The target is ribosome-binding factor A from Candidatus Enteromonas.

Target sequence: MAERNGRIKSVIGKDIAEIVMKEIKNPHIGMVSINEVVVNSDYSEARVYVTFFGEGGEKAKLKELKKSEGFVRSRLASKVDLYKAPKVTFILDETFKKAASLEEALQKEQSDLDKLKGE

Starting nanobody, numbered sequentially along the chain: EVQLVESGGGLVQAGGSLRLSCAASGSTLRPLQMRWYRQAPGKQRELVASINRFEFAYYVDSVKGRFTISRDNAENTLYLQMNSLKPEDTAVYYCWDYIGRGGPGLYWGQGTQVTVSS

Modelled complex:
Amino acid sequence: MAERNGRIKSVIGKDIAEIVMKEIKNPHIGMVSINEVVVNSDYSEARVYVTFFGEGGEKAKLKELKKSEGFVRSRLASKVDLYKAPKVTFILDETFKKAASLEEALQKEQSDLDKLKGE
Amino acid sequence: EVQLVESGGGLVQAGGSLRLSCAASGSTLRPLQMRWYRQAPGKQRELVASINRFEFAYYVDSVKGRFTISRDNAENTLYLQMNSLKPEDTAVYYCWDYIGRGGPGLYWGQGTQVTVSS
């Protein structure tokens, strides 16, 4: 039962990623990375964590992408053999942004220290 | 601590091919996203290709059709097949991993030199 449920959740995640990557063509969004899909235990909800390629405007891009949640659910329903397709919710991957910002800050601090030592 | 080690770089003539590999050590977590970046002399580091955990790939326009990114999720190994190489592909190529919520964040490799002669 747990292995079958894990397989079903994995298929749902892959199908969502495929639909987003192949079927959402919106220049206001640009290219989207699907980082993680978390499906709850009764398959009623799929949380889709995303980042965007390119600079700036993540909140605006997310707002535009969220307009497609219903379309993605409808397309998912035609691909999966479930009585009711999960509700799809796009969520900005804030962990990625925090990690990238911290990495940039640490690299600058090390560069500043290297200049002081090297001088 | 995750360590990334690139290999497969070298000197190749224009039109040739190279296959880059990136091996990870220190973690069994499957990265949410893996990327190749490159940095040519005097230029900023730039994205080349990205692949997510579902194996869907993104490429910058300058390498589309010539480069193929792939990953082995069982070994957490990243590859870049580079065909039809051009002198403008000359750069240090870096592997990049995003582990996500369960880990410390982003990891970079030390880089491997790719030099394409005309």
């Amino acid at each position: 039962m747990a292995e079958r449920n894990g397989r079903i959740k994995s298929v749902i995640g892959k199908d969502i990623a495929e639909i987003v990557m192949k079927e959402i063509k919106n220049p206001h969004i640009g290219m989207v990375s699907i980082n993680e899909v978390v499906v709850n235990s009764d398959y009623s909800e799929a949380r889709v964590y995303v980042t965007f390629f390119g600079e700036g405007g993540e909140k605006a891009k997310l707002k535009e992408l969220k307009k497609s949640e219903g379309f993605v659910r409808s397309r998912l329903a035609s691909k999966v053999d479930l009585y009711k397709a999960p509700k799809v919710t796009f969520i900005l991957d804030e962990t990625f942004k925090k990690a990238a910002s911290l990495e940039e800050a640490l690299q600058k601090e090390q560069s500043d220290l290297d200049k002081l030592k090297g001088e | 601590e995750v360590q990334l080690v690139e290999s497969g770089g070298g000197l190749v003539q224009a039109g040739g091919s190279l296959r880059l590999s990136c091996a990870a050590s220190g973690s069994t977590l499957r990265p949410l996203q893996m990327r190749w970046y490159r940095q040519a002399p005097g230029k900023q580091r730039e994205l080349v290709a990205s692949i997510n955990r579902f194996e869907f790939a993104y490429y910058v326009d300058s390498v589309k059709g010539r480069f193929t990114i792939s990953r082995d999720n069982a070994e957490n190994t990243l590859y870049l097949q580079m065909n039809s190489l051009k002198p403008e592909d000359t750069a240090v190529y870096y592997c990049w991993d995003y582990i996500g919520r369960g880990g410390p964040g982003l990891y970079w490799g030390q880089g491997t030199q790719v030099t394409v002669s005309s």

All structures, and all judgments of whether binding rises, falls or holds, are computed rather than measured.

What happens when the binder's leucine 32 changes to isoleucine and tyrosine 98 to valine? Leu32 in CDR1 touches target Asn35; Tyr98 in CDR3 packs against and hydrogen-bonds to target Asp93 and Phe96.

Result: Predicted binding is greatly reduced, with no reliable pose. Valine lacks tyrosine's ring and hydroxyl, a plausible cause, though neither mutation is tested alone.

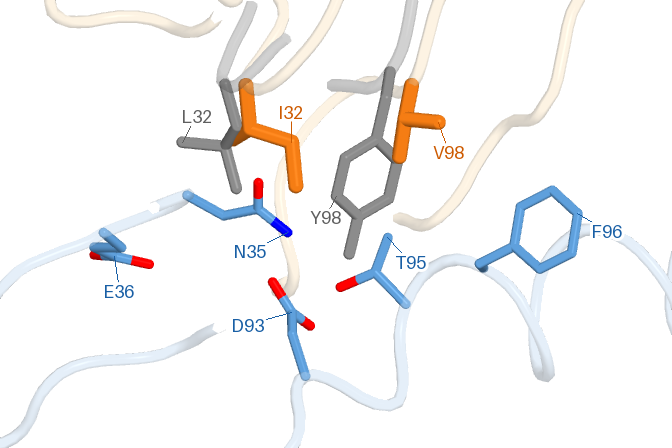
Tyrosine 98 to valine and leucine 32 to isoleucine near target Asn35, Asp93 and Phe96, with old side chains gray, new ones orange and target residues blue. Here and below, any dashes link polar atoms that lie close in one sampled model; the description keeps to bonds found in a majority of the models.

What about leucine 32 to tryptophan with asparagine 52 to arginine? Leu32 meets target Asn35, while Asn52 in CDR2 hydrogen-bonds to the target's Ile34 backbone.

Result: The mutant comes out far behind in the prediction and cannot be placed confidently. Both larger side chains may crowd this target strand.

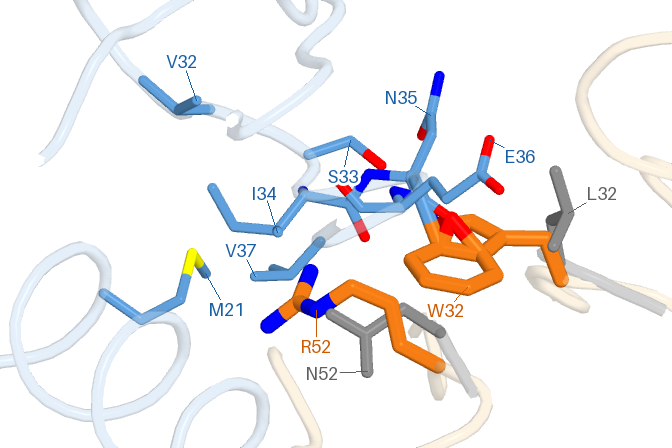
Leucine 32 to tryptophan and asparagine 52 to arginine beside target Ile34 and Asn35.

How do arginine 35 to isoleucine and alanine 57 to isoleucine fare? Arg35 in CDR1 rests on target Phe53; Ala57 in CDR2 grazes target Met21.

Result: Predicted affinity decreases sharply, leaving the pose uncertain. Isoleucine may lack the reach to replace arginine against the ring.

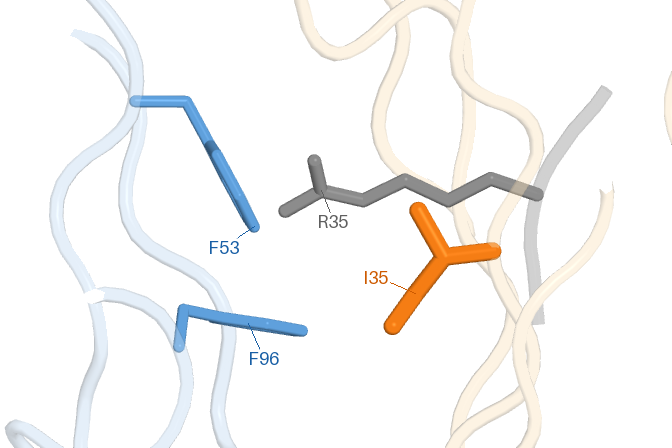
Arginine 35 to isoleucine near target Phe53 and Phe96.

What follows from glycine 105 to tryptophan and leucine 106 to methionine in CDR3? Gly105 brushes target Ala99; Leu106 covers target Ala99 and Ala100.

Result: Predicted binding is essentially unchanged. Trp105 meets target Thr95, Lys98 and Ala99, and Met106 meets Ala99 and Glu103. This helix seems to accommodate bulk without rewarding it.

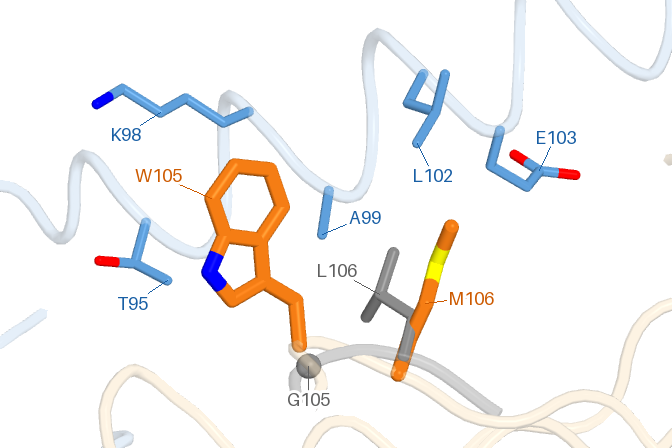
Glycine 105 to tryptophan and leucine 106 to methionine near target Ala99, with the old binder overlaid on the new pose.

What if leucine 32 goes to arginine, asparagine 52 to tyrosine and phenylalanine 54 to serine? Leu32 touches target Asn35, Asn52 bonds to target Ile34, and Phe54 in CDR2 sits among target Gly13, Lys14, Ala17, Ile34 and Val37.

Result: The combination is computed to be unfavorable. Arg32 only skims Asn35, Tyr52 packs against Ala17, Ile34 and Asn35, and Ser54 has no stable contact. New hydrogen bonds from binder Gln33 and Arg53 apparently cannot offset the lost ring and Asn52 bond.

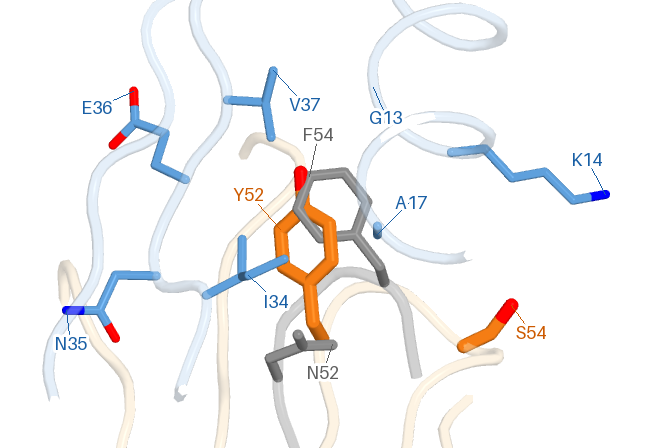
Asparagine 52 to tyrosine and phenylalanine 54 to serine near target Ala17, Ile34 and Val37.

How does tyrosine 58 to glutamine with glycine 102 to serine compare? Tyr58 in CDR2 lies against target Met31 and Phe53; Gly102 in CDR3 has no lasting contact.

Result: The prediction is about level. Gln58 keeps both partners, adds target Met21 and hydrogen-bonds to the target's Val32 backbone; Ser102 stays free. A ring seems optional at 58.

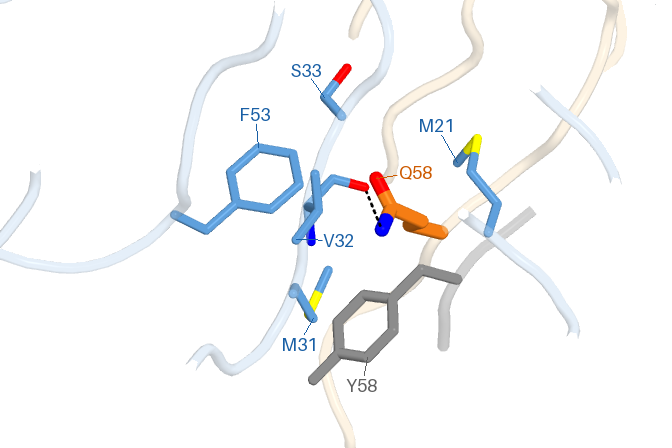
Tyrosine 58 to glutamine near target Met21, Met31, Val32 and Phe53.

What do arginine 53 to glutamine, phenylalanine 56 to methionine and arginine 101 to tyrosine do? In CDR2, Arg53 grazes target Asn35 and Glu36, and Phe56 covers target Ala17, Glu18 and Met21. Arg101 in CDR3 salt-bridges target Glu36 and touches Thr95.

Result: They are predicted to weaken binding greatly. Met56 keeps its partners, but Gln53 and Tyr101 disengage. Removing both positive charges near Glu36 may contribute.

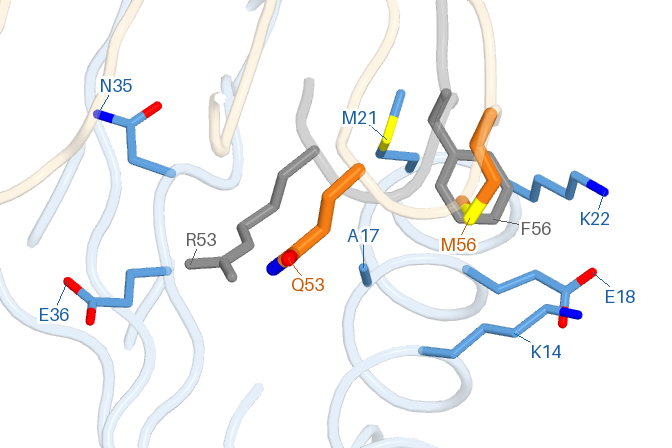
Phenylalanine 56 to methionine and arginine 53 to glutamine near target Met21 and Glu36.

Where do tyrosine 98 to tryptophan and glycine 100 to arginine lead? Tyr98 bonds to target Asp93 and the Phe96 backbone; Gly100 brushes target Thr95.

Result: Predicted affinity decreases. Trp98 packs against target Asn35, Asp93, Thr95 and Phe96 without either hydrogen bond, and Arg100 finds no steady partner. Although binder Arg101 gains a salt bridge to Asp93, tyrosine's hydroxyl is probably missed.

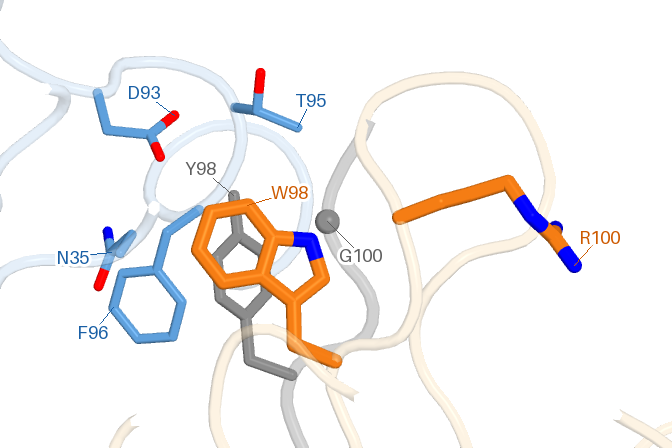
Tyrosine 98 to tryptophan and glycine 100 to arginine near target Asp93, Thr95 and Phe96.

What about serine 50 to lysine with phenylalanine 54 to isoleucine? Ser50 in CDR2 touches target Phe53; Phe54 lies between the target's Gly13–Ala17 helical stretch and Val37.

Result: The pair is computed to be highly unfavorable, without a dependable pose. Lysine may bury a charge, and branched isoleucine may fit poorly where a flat ring lay.

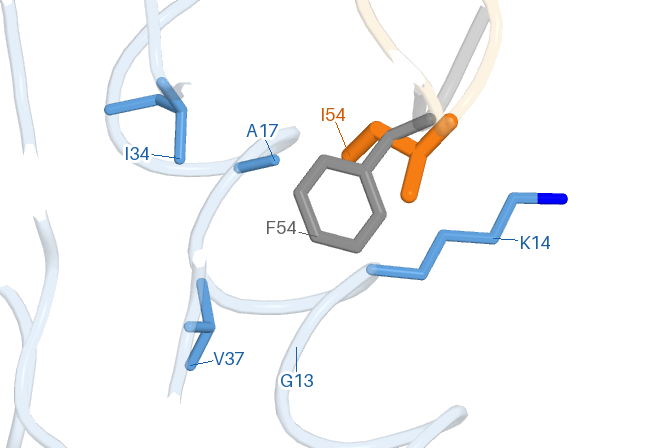
Phenylalanine 54 to isoleucine near target Gly13, Ala17 and Val37, overlaid on the parent's pose.

How do tyrosine 58 to phenylalanine, tyrosine 98 to arginine and arginine 101 to histidine fare? The original residues meet target Met31 and Phe53, Asp93 and Phe96, and Glu36 and Thr95, respectively.

Result: Predicted binding falls steeply, and no trustworthy pose emerges. Blame cannot be divided, but every mutant replacing Tyr98 has fallen behind.

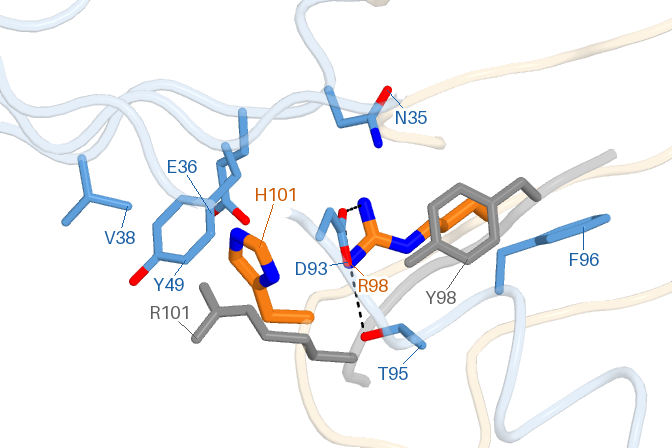
Tyrosine 98 to arginine and arginine 101 to histidine near target Glu36, Asp93 and Phe96.

What follows from phenylalanine 54 to tyrosine and phenylalanine 56 to valine? Both rings lean on the target helix bearing Ala17, and Phe54 also reaches target Ile34 and Val37.

Result: The mutant comes out ahead in the prediction and becomes the parent sequence. Tyr54 still packs against the helix and hydrogen-bonds to the Val37 backbone, a likely source of the gain. Val56 preserves contact with target Ala17, Glu18 and Met21, while binder Ser50 loses target Phe53.

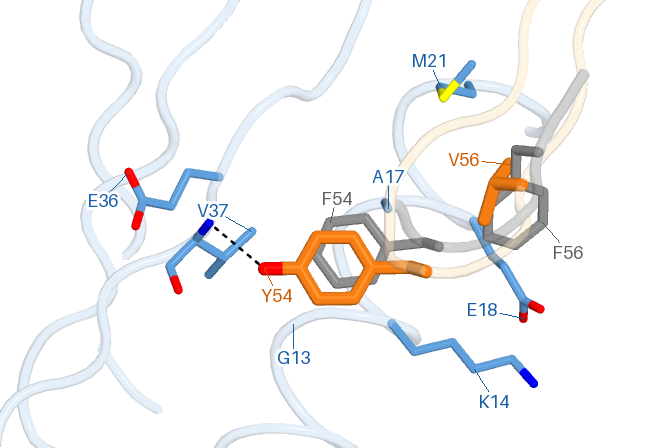
Phenylalanine 54 to tyrosine and phenylalanine 56 to valine near target Ala17, Met21 and Val37.

What happens with serine 50 to phenylalanine and arginine 53 to glycine? Ser50 now lacks a steady partner, and Arg53 only skims target Asn35 and Glu36.

Result: Predicted binding is improved, and both mutations join the parent sequence. Phe50 nestles against target Met21, Met31, Ser33 and Phe53, probably filling a largely hydrophobic space that serine left empty. Gly53 makes no stable contact.

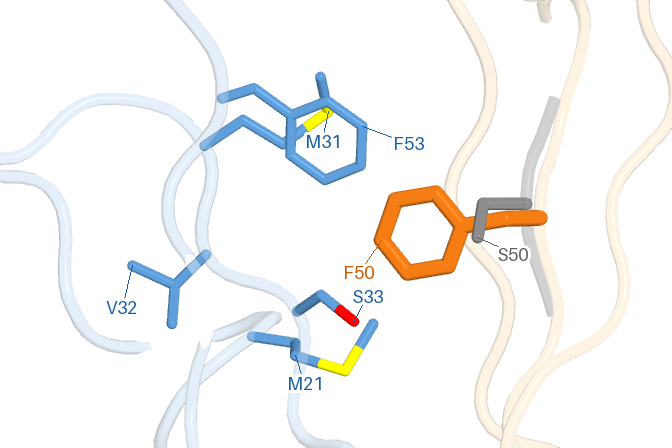
Serine 50 to phenylalanine among target Met21, Met31, Ser33 and Phe53.

What if asparagine 52 goes to isoleucine and tryptophan 96 to histidine? Asn52 bonds to the target's Ile34 backbone; Trp96 in CDR3 packs against target Phe96.

Result: Predicted affinity decreases drastically, with no convincing pose. Isoleucine's side chain cannot hydrogen-bond and histidine offers less nonpolar surface, so either could be responsible.

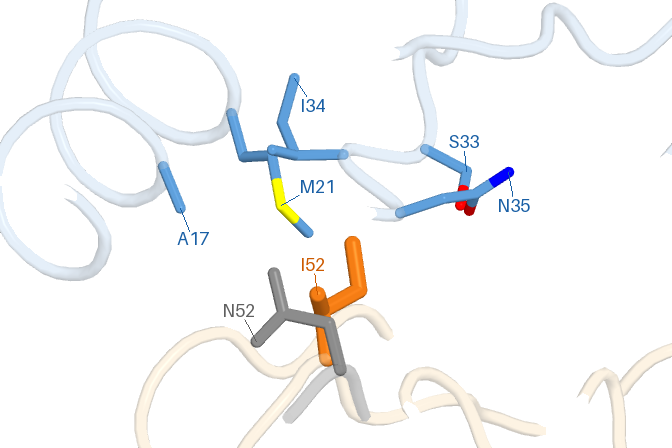
Asparagine 52 to isoleucine near target Ile34, overlaid on the parent's pose.

How do tyrosine 58 to glutamine, glycine 102 to arginine and glycine 103 to arginine compare? Tyr58 now touches target Met31; neither CDR3 glycine holds a contact.

Result: They are predicted to strengthen binding, and all enter the parent sequence. Gln58 packs against target Met21 and Met31 and hydrogen-bonds to the Met21 backbone. Neither new arginine engages steadily, though binder Arg101 gains target Tyr49 and Asp93. Glutamine brought no gain in the earlier mutant, so the credit is uncertain.

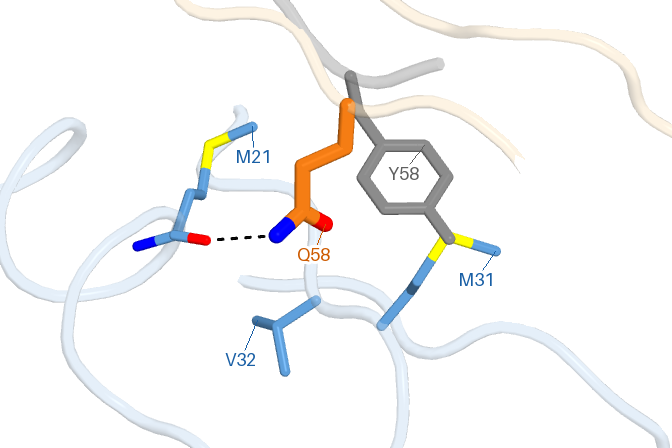
Tyrosine 58 to glutamine near target Met21 and Met31.

What do alanine 57 to serine and arginine 101 to tyrosine do? Ala57's backbone hydrogen-bonds to target Lys22; Arg101 salt-bridges target Glu36 and touches Tyr49, Asp93 and Thr95.

Result: Predicted binding holds about steady, so the parent sequence stays. Ser57 keeps the backbone bond, while Tyr101 merely brushes Thr95. The salt bridge appears dispensable here.

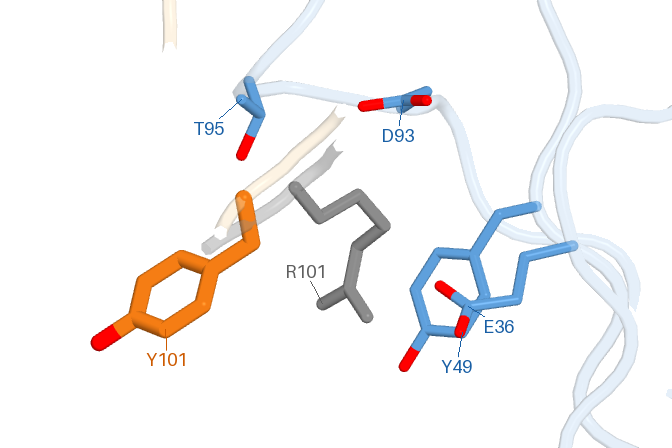
Arginine 101 to tyrosine near target Glu36, Tyr49, Asp93 and Thr95.

What about asparagine 52 to leucine, tyrosine 54 to leucine and alanine 57 to phenylalanine? These positions hydrogen-bond to target Ile34, Val37 and Lys22, respectively.

Result: The mutant comes out far behind in the prediction, its pose unresolved. Leucine side chains cannot supply the bonds at 52 and 54, a likely cost.

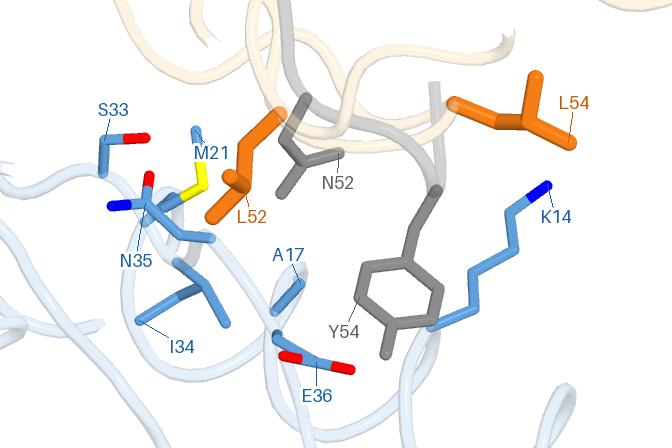
Tyrosine 54 to leucine and asparagine 52 to leucine near target Lys14 and Ile34, overlaid on the parent's pose.

Where do arginine 35 to tyrosine and tyrosine 54 to histidine lead? Arg35 rests on target Phe53; Tyr54 touches target Gly13 and Lys14 and bonds to Val37.

Result: Predicted binding is much reduced. Tyr35 meets target Phe96 instead, His54 retains only Lys14, and binder Asn52 loses its bond to target Ile34. Histidine is probably too short to reach the Val37 backbone.

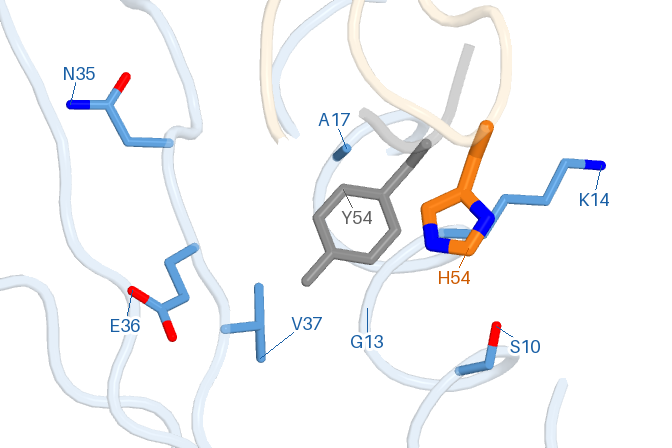
Tyrosine 54 to histidine near target Lys14 and Val37.

The best design carries Phe50, Gly53, Tyr54, Val56, Gln58, Arg102 and Arg103, and comes out far ahead of the start in the prediction, with a confidently modelled interface.

Final sequence: EVQLVESGGGLVQAGGSLRLSCAASGSTLRPLQMRWYRQAPGKQRELVAFINGYEVAQYVDSVKGRFTISRDNAENTLYLQMNSLKPEDTAVYYCWDYIGRRRPGLYWGQGTQVTVSS

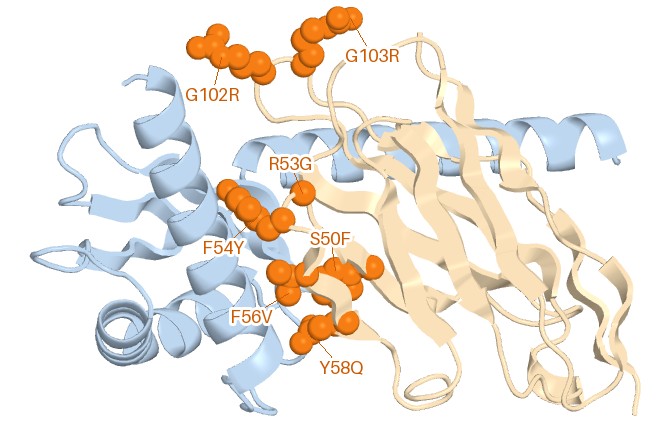
The final complex, with the target pale blue, the binder pale orange and changed side chains as orange spheres.

The predictions favor a binder that combines ring packing with hydrogen bonds to the target's backbone. In CDR2, that means Phe50 against target Met21, Met31 and Phe53, Asn52 bonding to target Ile34, and Tyr54 reaching target Val37. Valine suffices at 56, and glutamine suits 58. In CDR3, they favor keeping Trp96 and Tyr98 against target Phe96, with Tyr98 also bonding to target Asp93. In CDR1, Leu32 and Gln33 meet target Asn35, and Arg35 meets target Phe53.

Binder positions 101, 105 and 106 appear more tolerant. The predictions disfavor mutants that replace Leu32, Arg35, Asn52, Trp96 or Tyr98, or put serine, histidine or an aliphatic residue at 54, although each such mutation was tested only alongside others.